# Fitting a minibinder to an LmbE family protein

A phenylalanine sits on a helix of the target, an LmbE family protein from Bacillales, forming a hydrophobic patch with the isoleucine beside it. Charged side chains abound elsewhere in the site, which a 76-residue minibinder engages through helices and a loop.

Target sequence: MEEKRKIVAVFAHPDDETFICGGTLAHYAKQGVHITLICATKGEMGRRMGNPPFVNRETMPMLREQELIAACRELGILDLKFLEIRDKMVEFEDENILVQRIFSILDEVRPQVLLTFHEKLGGHPDHCAIGKAATLAFQKITSPKYKPSLYFIAFEEMLLEAGELGYTDKKIKVINVKDSLYEKMLASRAHRSQSELEAGLWQSDSEAIKSIRKQEYFLCDEKIDKSEKDSLFT

Starting binder: LEEIVKALDNAKSLEEFVYAFSKLRRLYRANRKDPEIRRVMKEMAKRLKEKAEANGGDAFSFRPMFPSADDVDADQ

Predicted structure:
Amino acid sequence: MEEKRKIVAVFAHPDDETFICGGTLAHYAKQGVHITLICATKGEMGRRMGNPPFVNRETMPMLREQELIAACRELGILDLKFLEIRDKMVEFEDENILVQRIFSILDEVRPQVLLTFHEKLGGHPDHCAIGKAATLAFQKITSPKYKPSLYFIAFEEMLLEAGELGYTDKKIKVINVKDSLYEKMLASRAHRSQSELEAGLWQSDSEAIKSIRKQEYFLCDEKIDKSEKDSLFT
Amino acid sequence: LEEIVKALDNAKSLEEFVYAFSKLRRLYRANRKDPEIRRVMKEMAKRLKEKAEANGGDAFSFRPMFPSADDVDADQ
Repeated sequence: MEEKRKIVAVFAHPDDETFICGGTLAHYAKQGVHITLICATKGEMGRRMGNPPFVNRETMPMLREQELIAACRELGILDLKFLEIRDKMVEFEDENILVQRIFSILDEVRPQVLLTFHEKLGGHPDHCAIGKAATLAFQKITSPKYKPSLYFIAFEEMLLEAGELGYTDKKIKVINVKDSLYEKMLASRAHRSQSELEAGLWQSDSEAIKSIRKQEYFLCDEKIDKSEKDSLFT
Repeated sequence: LEEIVKALDNAKSLEEFVYAFSKLRRLYRANRKDPEIRRVMKEMAKRLKEKAEANGGDAFSFRPMFPSADDVDADQ
């Protein structure tokens, strides 16, 4: 029986999955990897409402849900789950309840790879909170025959800060995403309410693609064999 | 604050600037009502955006991790 490779990605707001690691998600989706996205909120408190405005506070969550669905289609994300936590409120959610909700999904999907924010490198309080909850849920996995990997998203510009937390070169994976820049571009444009003012993204396809990062970075608590540095799967 | 601003002013790369900016962000979150810290945070958020755009890149992929000057105004 063929074992299907699976990723679960746990993020806070619609667009996190695309802007941060959309190249990686599309790269693996093209290889037949099943991707589940858990998005904690519907981004109700977003500041960008268009110019001229085409959305308001009451319609923002519906719009951003539709944008995320469209972005998931472009990236090849087959399974989208909302936790329906209000934007900016993830840090105030009961942690044990949040952890159990994430764990239940992990237990059902049984991915080989879990992606999320590092709890100290997330920047936004919602990022830190959802990353911590996902990490705690990952740590509840106790099956000796099921050994998934946990990776934290990063950017090249964050590597000094990550290094202070112990993430040296031997704990950093770098994924080449040159084969999925077009999908990342389209998904980024699908998040129109959040991306329409990014002039580089909205030029011709060829110019937009030139501006998109060709490598995406991931932190791992375990030392990485040099032969596995360019893949999230071992 | 003064050491953080010095580090931001002396940064020689986007990575160094982001490193110092992360320290400013932590200080700002602990002191959101301090007018001087708010002013510095707004100024440095604008500089971060400019540096990211000048780096020829997808500054938008960076945005989820860092507040804008508008986000600082909205925290009032």

Nothing here is measured in a laboratory: all structures and effects are computed. Each mutant is compared with the reference, the best design so far, initially the starting binder.

## Helix 2 and the binding loop

Problem. Binder Arg29, in helix 2, hydrogen-bonds to the backbone of target Gly123 and rests against His124 and Pro125. If the binder carried R29Y, would its predicted binding get stronger?

Solution. Yes, it is predicted to strengthen, and R29Y joins the reference. Tyr29 loses the hydrogen bond but lies against all three target residues. A flat ring probably suits this surface of backbone and rings.

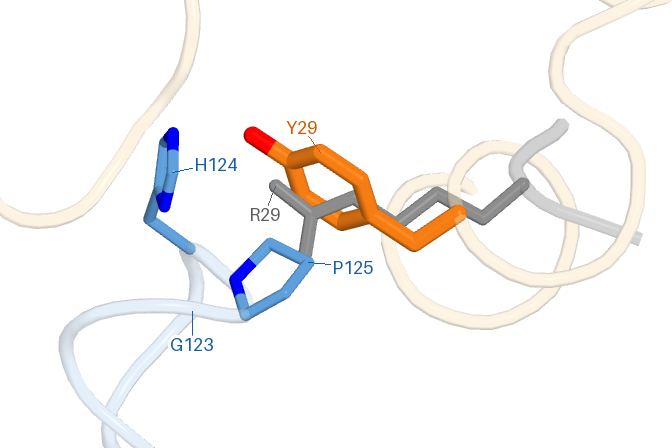
R29Y, with the old side chain in gray, the new in orange, and target Gly123, His124 and Pro125 in blue. These views use one predicted model apiece and draw its polar contacts as dashes; the text goes by what most predictions agree on, which may be fewer bonds.

Problem. Phe66, in the binder's loop, only grazes target Met158. Gain, loss or no change from F66I?

Solution. A predicted loss, so Phe66 stays. Ile66 makes no lasting contact, and binder Arg25 loses its salt bridge to target Glu161. The ring may help position its neighbours.

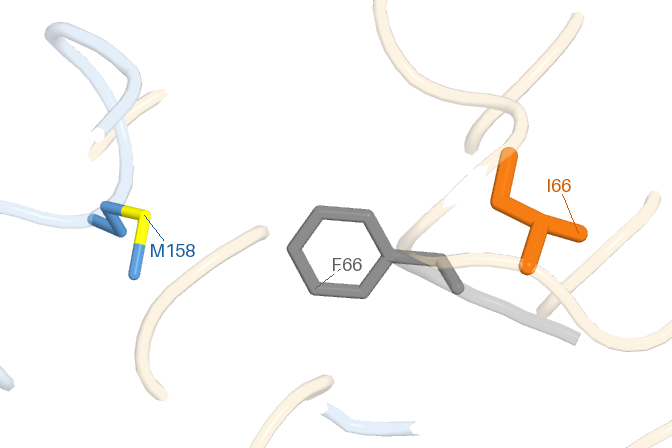
F66I beside target Met158.

Problem. Binder loop residue Phe60 touches target Phe19, Ser188, Glu198 and Leu201. Does F60M favour binding or disfavour it?

Solution. Neither, the prediction suggests, and the reference stands. Met60 keeps target Phe19 and Glu198, exchanging the others for Ser195. An aromatic ring seems unnecessary here.

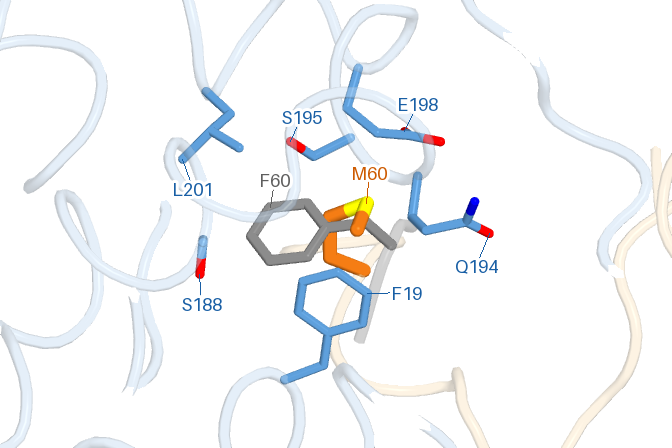
F60M among target Phe19, Ser188, Ser195, Glu198 and Leu201.

Problem. In the binder's loop, Pro64 nestles against target Phe19 and Ile20, its backbone hydrogen-bonded to His127. What's the binding verdict on P64G?

Solution. Unfavourable: weaker predicted binding, so proline remains. Gly64 preserves the hydrogen bond but gives up both hydrophobic contacts. Glycine probably also loosens a loop that proline restrains.

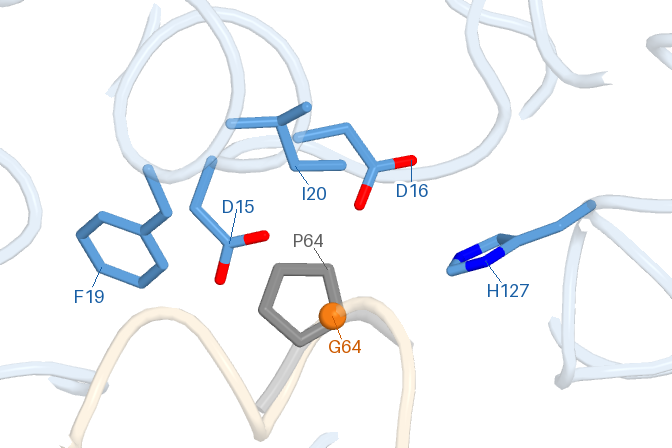
P64G near target Phe19, Ile20 and His127.

Problem. Binder loop residue Gly57 has no persistent target contact. Would G57L make binding stronger?

Solution. Yes, modelled binding strengthens, and G57L is carried forward. Leu57 leans on target Arg213, plausibly against the hydrocarbon part of its side chain. Binder Asp58 loses its salt bridge to that arginine but hydrogen-bonds to the backbone of target Leu201, while the backbone of binder Ser61 bonds to Arg213. This rearrangement may also contribute.

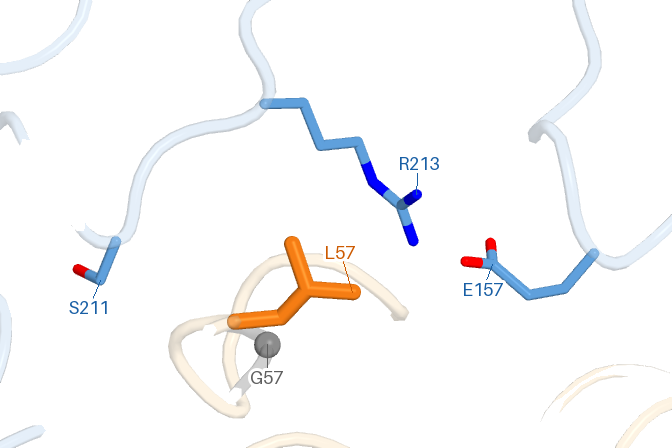
G57L with target Glu157, Ser211 and Arg213.

## The acidic surface along helix 2

Problem. Ser22, in binder helix 2, lightly brushes target Glu161. Gain, loss or no change from S22N?

Solution. A computed loss, and the mutation is dropped. Asn22 both presses against Glu161 and hydrogen-bonds to it, so its contacts do not explain the decline.

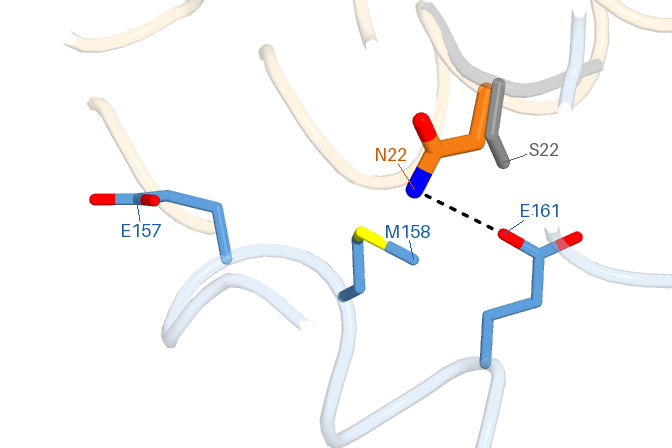
S22N with target Glu157, Met158 and Glu161.

Problem. On the same helix, binder Glu15 contacts target Leu160. Does the charge reversal E15K favour binding or disfavour it?

Solution. Neither, it seems from the prediction, so Glu15 stays. Lys15 shifts to target Glu156 and Glu157, forming a salt bridge with Glu156. The attraction may merely repay the cost of displacing water and leaving Leu160.

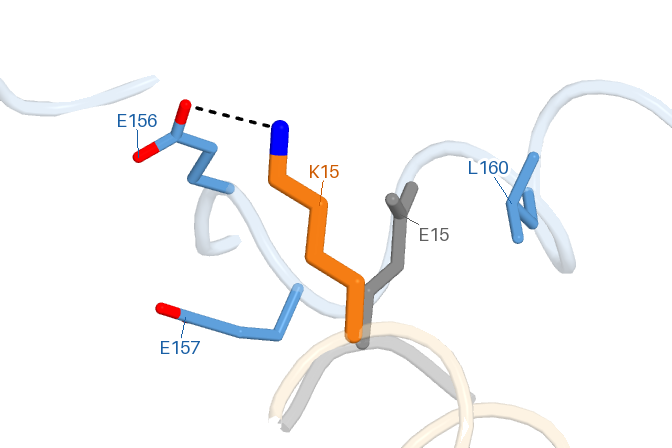
E15K near target Glu156, Glu157 and Leu160.

Problem. Binder Arg32, just past helix 2, forms a salt bridge with target Glu91. What's the binding verdict on R32Y?

Solution. Indifferent: no real predicted change, and the reference holds. Tyr32 finds no steady partner. The bridge may be worth little, or a new one between binder Asp71 and target Arg47 may compensate.

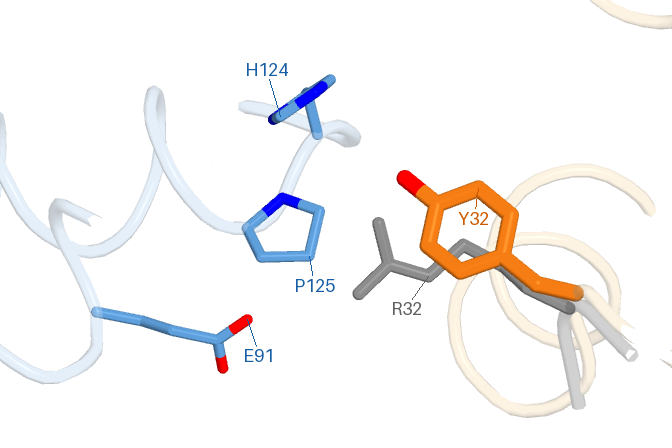
R32Y with target Glu91, His124 and Pro125.

## The hydrophobic patch and its surroundings

Problem. In the current reference, binder Phe60 lies against target Phe19, Glu198 and Leu201. If the loop carried F60L, would binding get stronger?

Solution. Yes, stronger binding is predicted, and F60L enters the reference. Leu60 touches target Phe19, Ser195 and Glu198. Methionine reaches the same partners without benefit, so these contacts alone cannot explain the gain. Leucine's branched shape may fit better, although Leu57 is now present too.

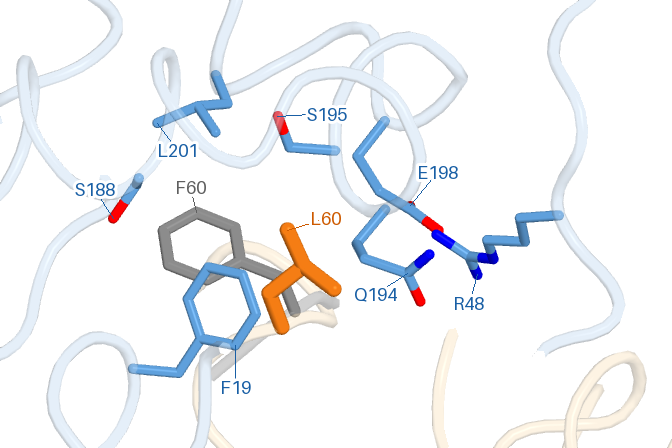
F60L among target Phe19, Ser195, Glu198 and Leu201.

Problem. Back on helix 2, binder Glu15 still rests on target Leu160. Gain, loss or no change from E15Y?

Solution. No change in predicted binding, so the mutation is set aside. Tyr15 meets target Glu156 and Glu157, hydrogen-bonding to the former. Acidic, basic and aromatic side chains fare alike, suggesting a tolerant position.

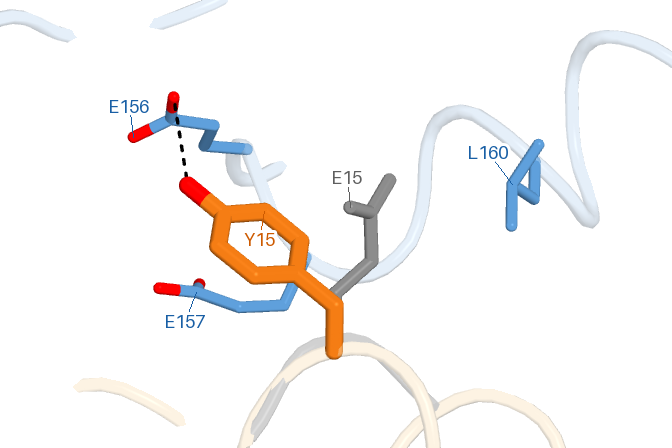
E15Y beside target Glu156, Glu157 and Leu160.

Problem. Binder Pro64 now sits against target Asp16, Ile20 and Phe117. Does P64Y favour binding or disfavour it?

Solution. It strongly disfavours predicted binding, and Pro64 is kept. Tyr64 retains target Asp16 and Ile20 and reaches His127 and Phe155, but the salt bridge from binder Lys49 to target Glu198 disappears. Since glycine also does worse, the position probably needs proline's compact shape and constrained backbone.

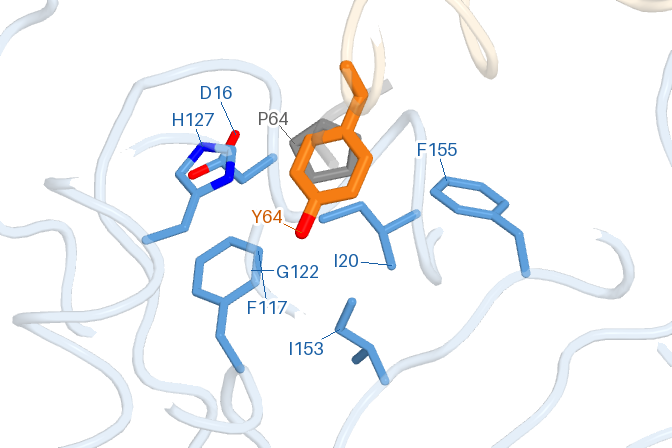
P64Y among target Asp16, Ile20, Phe117, His127 and Phe155.

## The charged flank

Problem. Binder loop residue Arg63 forms a salt bridge with target Asp15, touches Phe19 and hydrogen-bonds to Gln194, but lies near the target's positive Arg48. What's the binding verdict on R63Y?

Solution. Indifferent: computed binding is about the same, and Arg63 remains. Tyr63 only skims target Phe19, Ile20, Arg47 and Glu198. Relief from charge repulsion may offset the lost bonds.

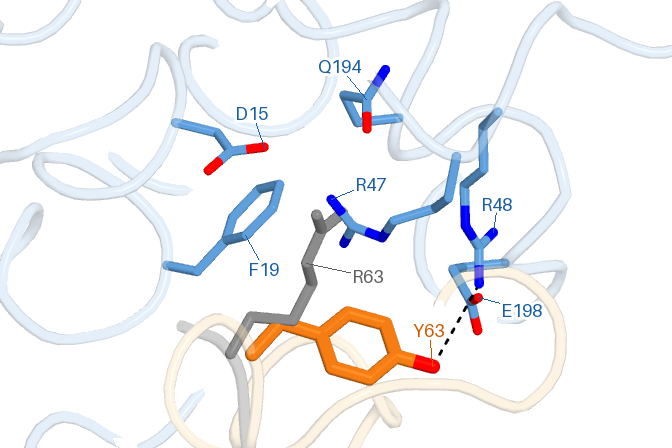
R63Y with target Asp15, Phe19, Arg48 and Gln194.

Problem. Gln76, the binder's C-terminal residue, has no stable partner on the target. Would binding get stronger with Q76R?

Solution. No, it is expected to stay about the same, leaving the reference unchanged. Arg76 makes only glancing contact with target His13, Gly46, Lys88 and His124. A chain end may be too mobile to profit.

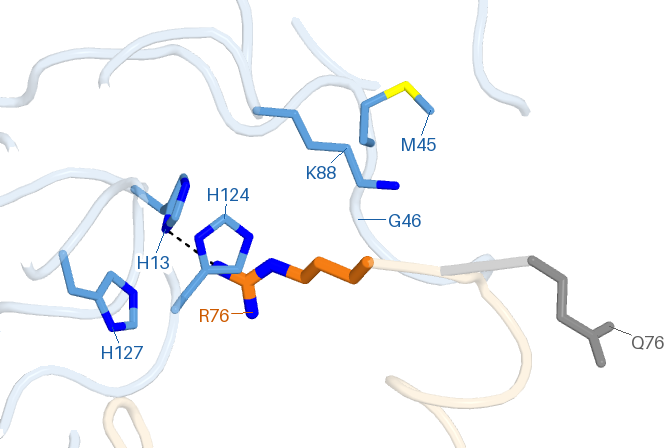
Q76R, with the old binder laid onto the new pose, near target His13, Gly46, Lys88 and His124.

## The middle of the loop and helix 3

Problem. Binder loop residue Phe62 presses against target Phe155 and Glu157. Gain, loss or no change from F62L?

Solution. A predicted loss, so Phe62 stays. Leu62 scarcely reaches target Phe155 and Arg213. Hydrophobicity alone seems insufficient without the ring's broad face.

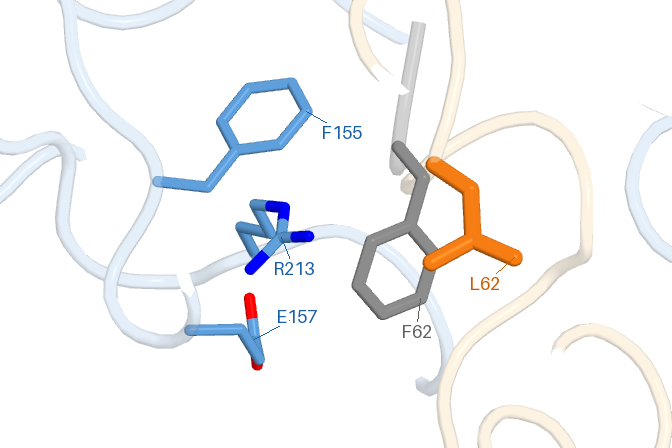
F62L near target Phe155, Glu157 and Arg213.

Problem. F62V replaces that same binder ring, seated on target Phe155 and Glu157, with a shorter side chain. Does it favour binding or disfavour it?

Solution. It greatly disfavours modelled binding and is discarded. Val62 loses both partners and just brushes target Arg213. The decline from phenylalanine through leucine to valine suggests that reaching Phe155 matters.

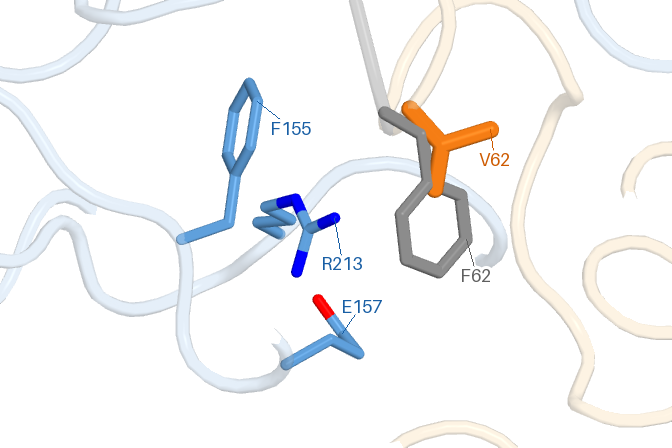
F62V near target Phe155, Glu157 and Arg213.

Problem. Glu53, in binder helix 3, sits near the similarly negative target Glu198. What's the binding verdict on E53D?

Solution. Indifferent: predicted binding hardly changes, and Glu53 is retained. The shorter Asp53 has no sustained target contact, so the repulsion it avoids is probably weak.

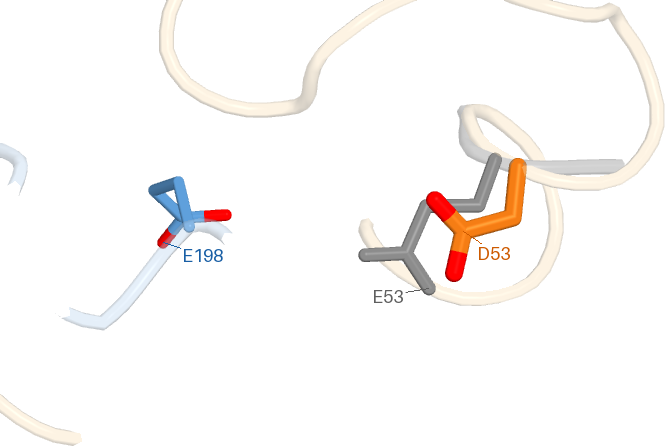
E53D with target Glu198.

## The whole interface

The best design carries R29Y, G57L and F60L. It is predicted to bind far better than the starting binder, with a confidently modelled interface.

Final binder: LEEIVKALDNAKSLEEFVYAFSKLRRLYYANRKDPEIRRVMKEMAKRLKEKAEANGLDALSFRPMFPSADDVDADQ

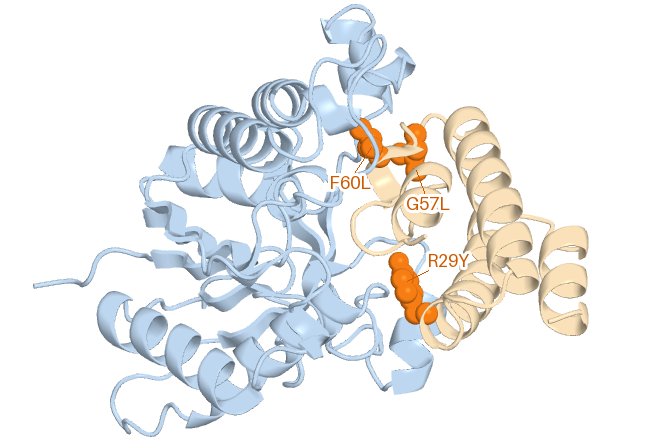
The final complex, with the target pale blue, the binder pale orange and side chains that differ from the start as orange spheres.

The predictions favour a closely fitted hydrophobic loop on the binder: leucine at 57 against target Arg213, leucine at 60 against target Phe19, an aromatic ring at 62 against target Phe155, and proline at 64 against target Ile20. They also prefer phenylalanine to isoleucine at 66. Binder Met65 makes broad contact, though no mutant tests it. On helix 2, they favour tyrosine at 29, lying across target Gly123 to Pro125.

Binder positions 15, 32, 53, 63 and 76 tolerate the mutations tried without predicted benefit. The changes to avoid are shrinking Phe62, replacing Pro64 with something flexible or bulky, and putting isoleucine at 66 or asparagine at 22. Overall, the predictions reward side-chain fit more than an added salt bridge or hydrogen bond.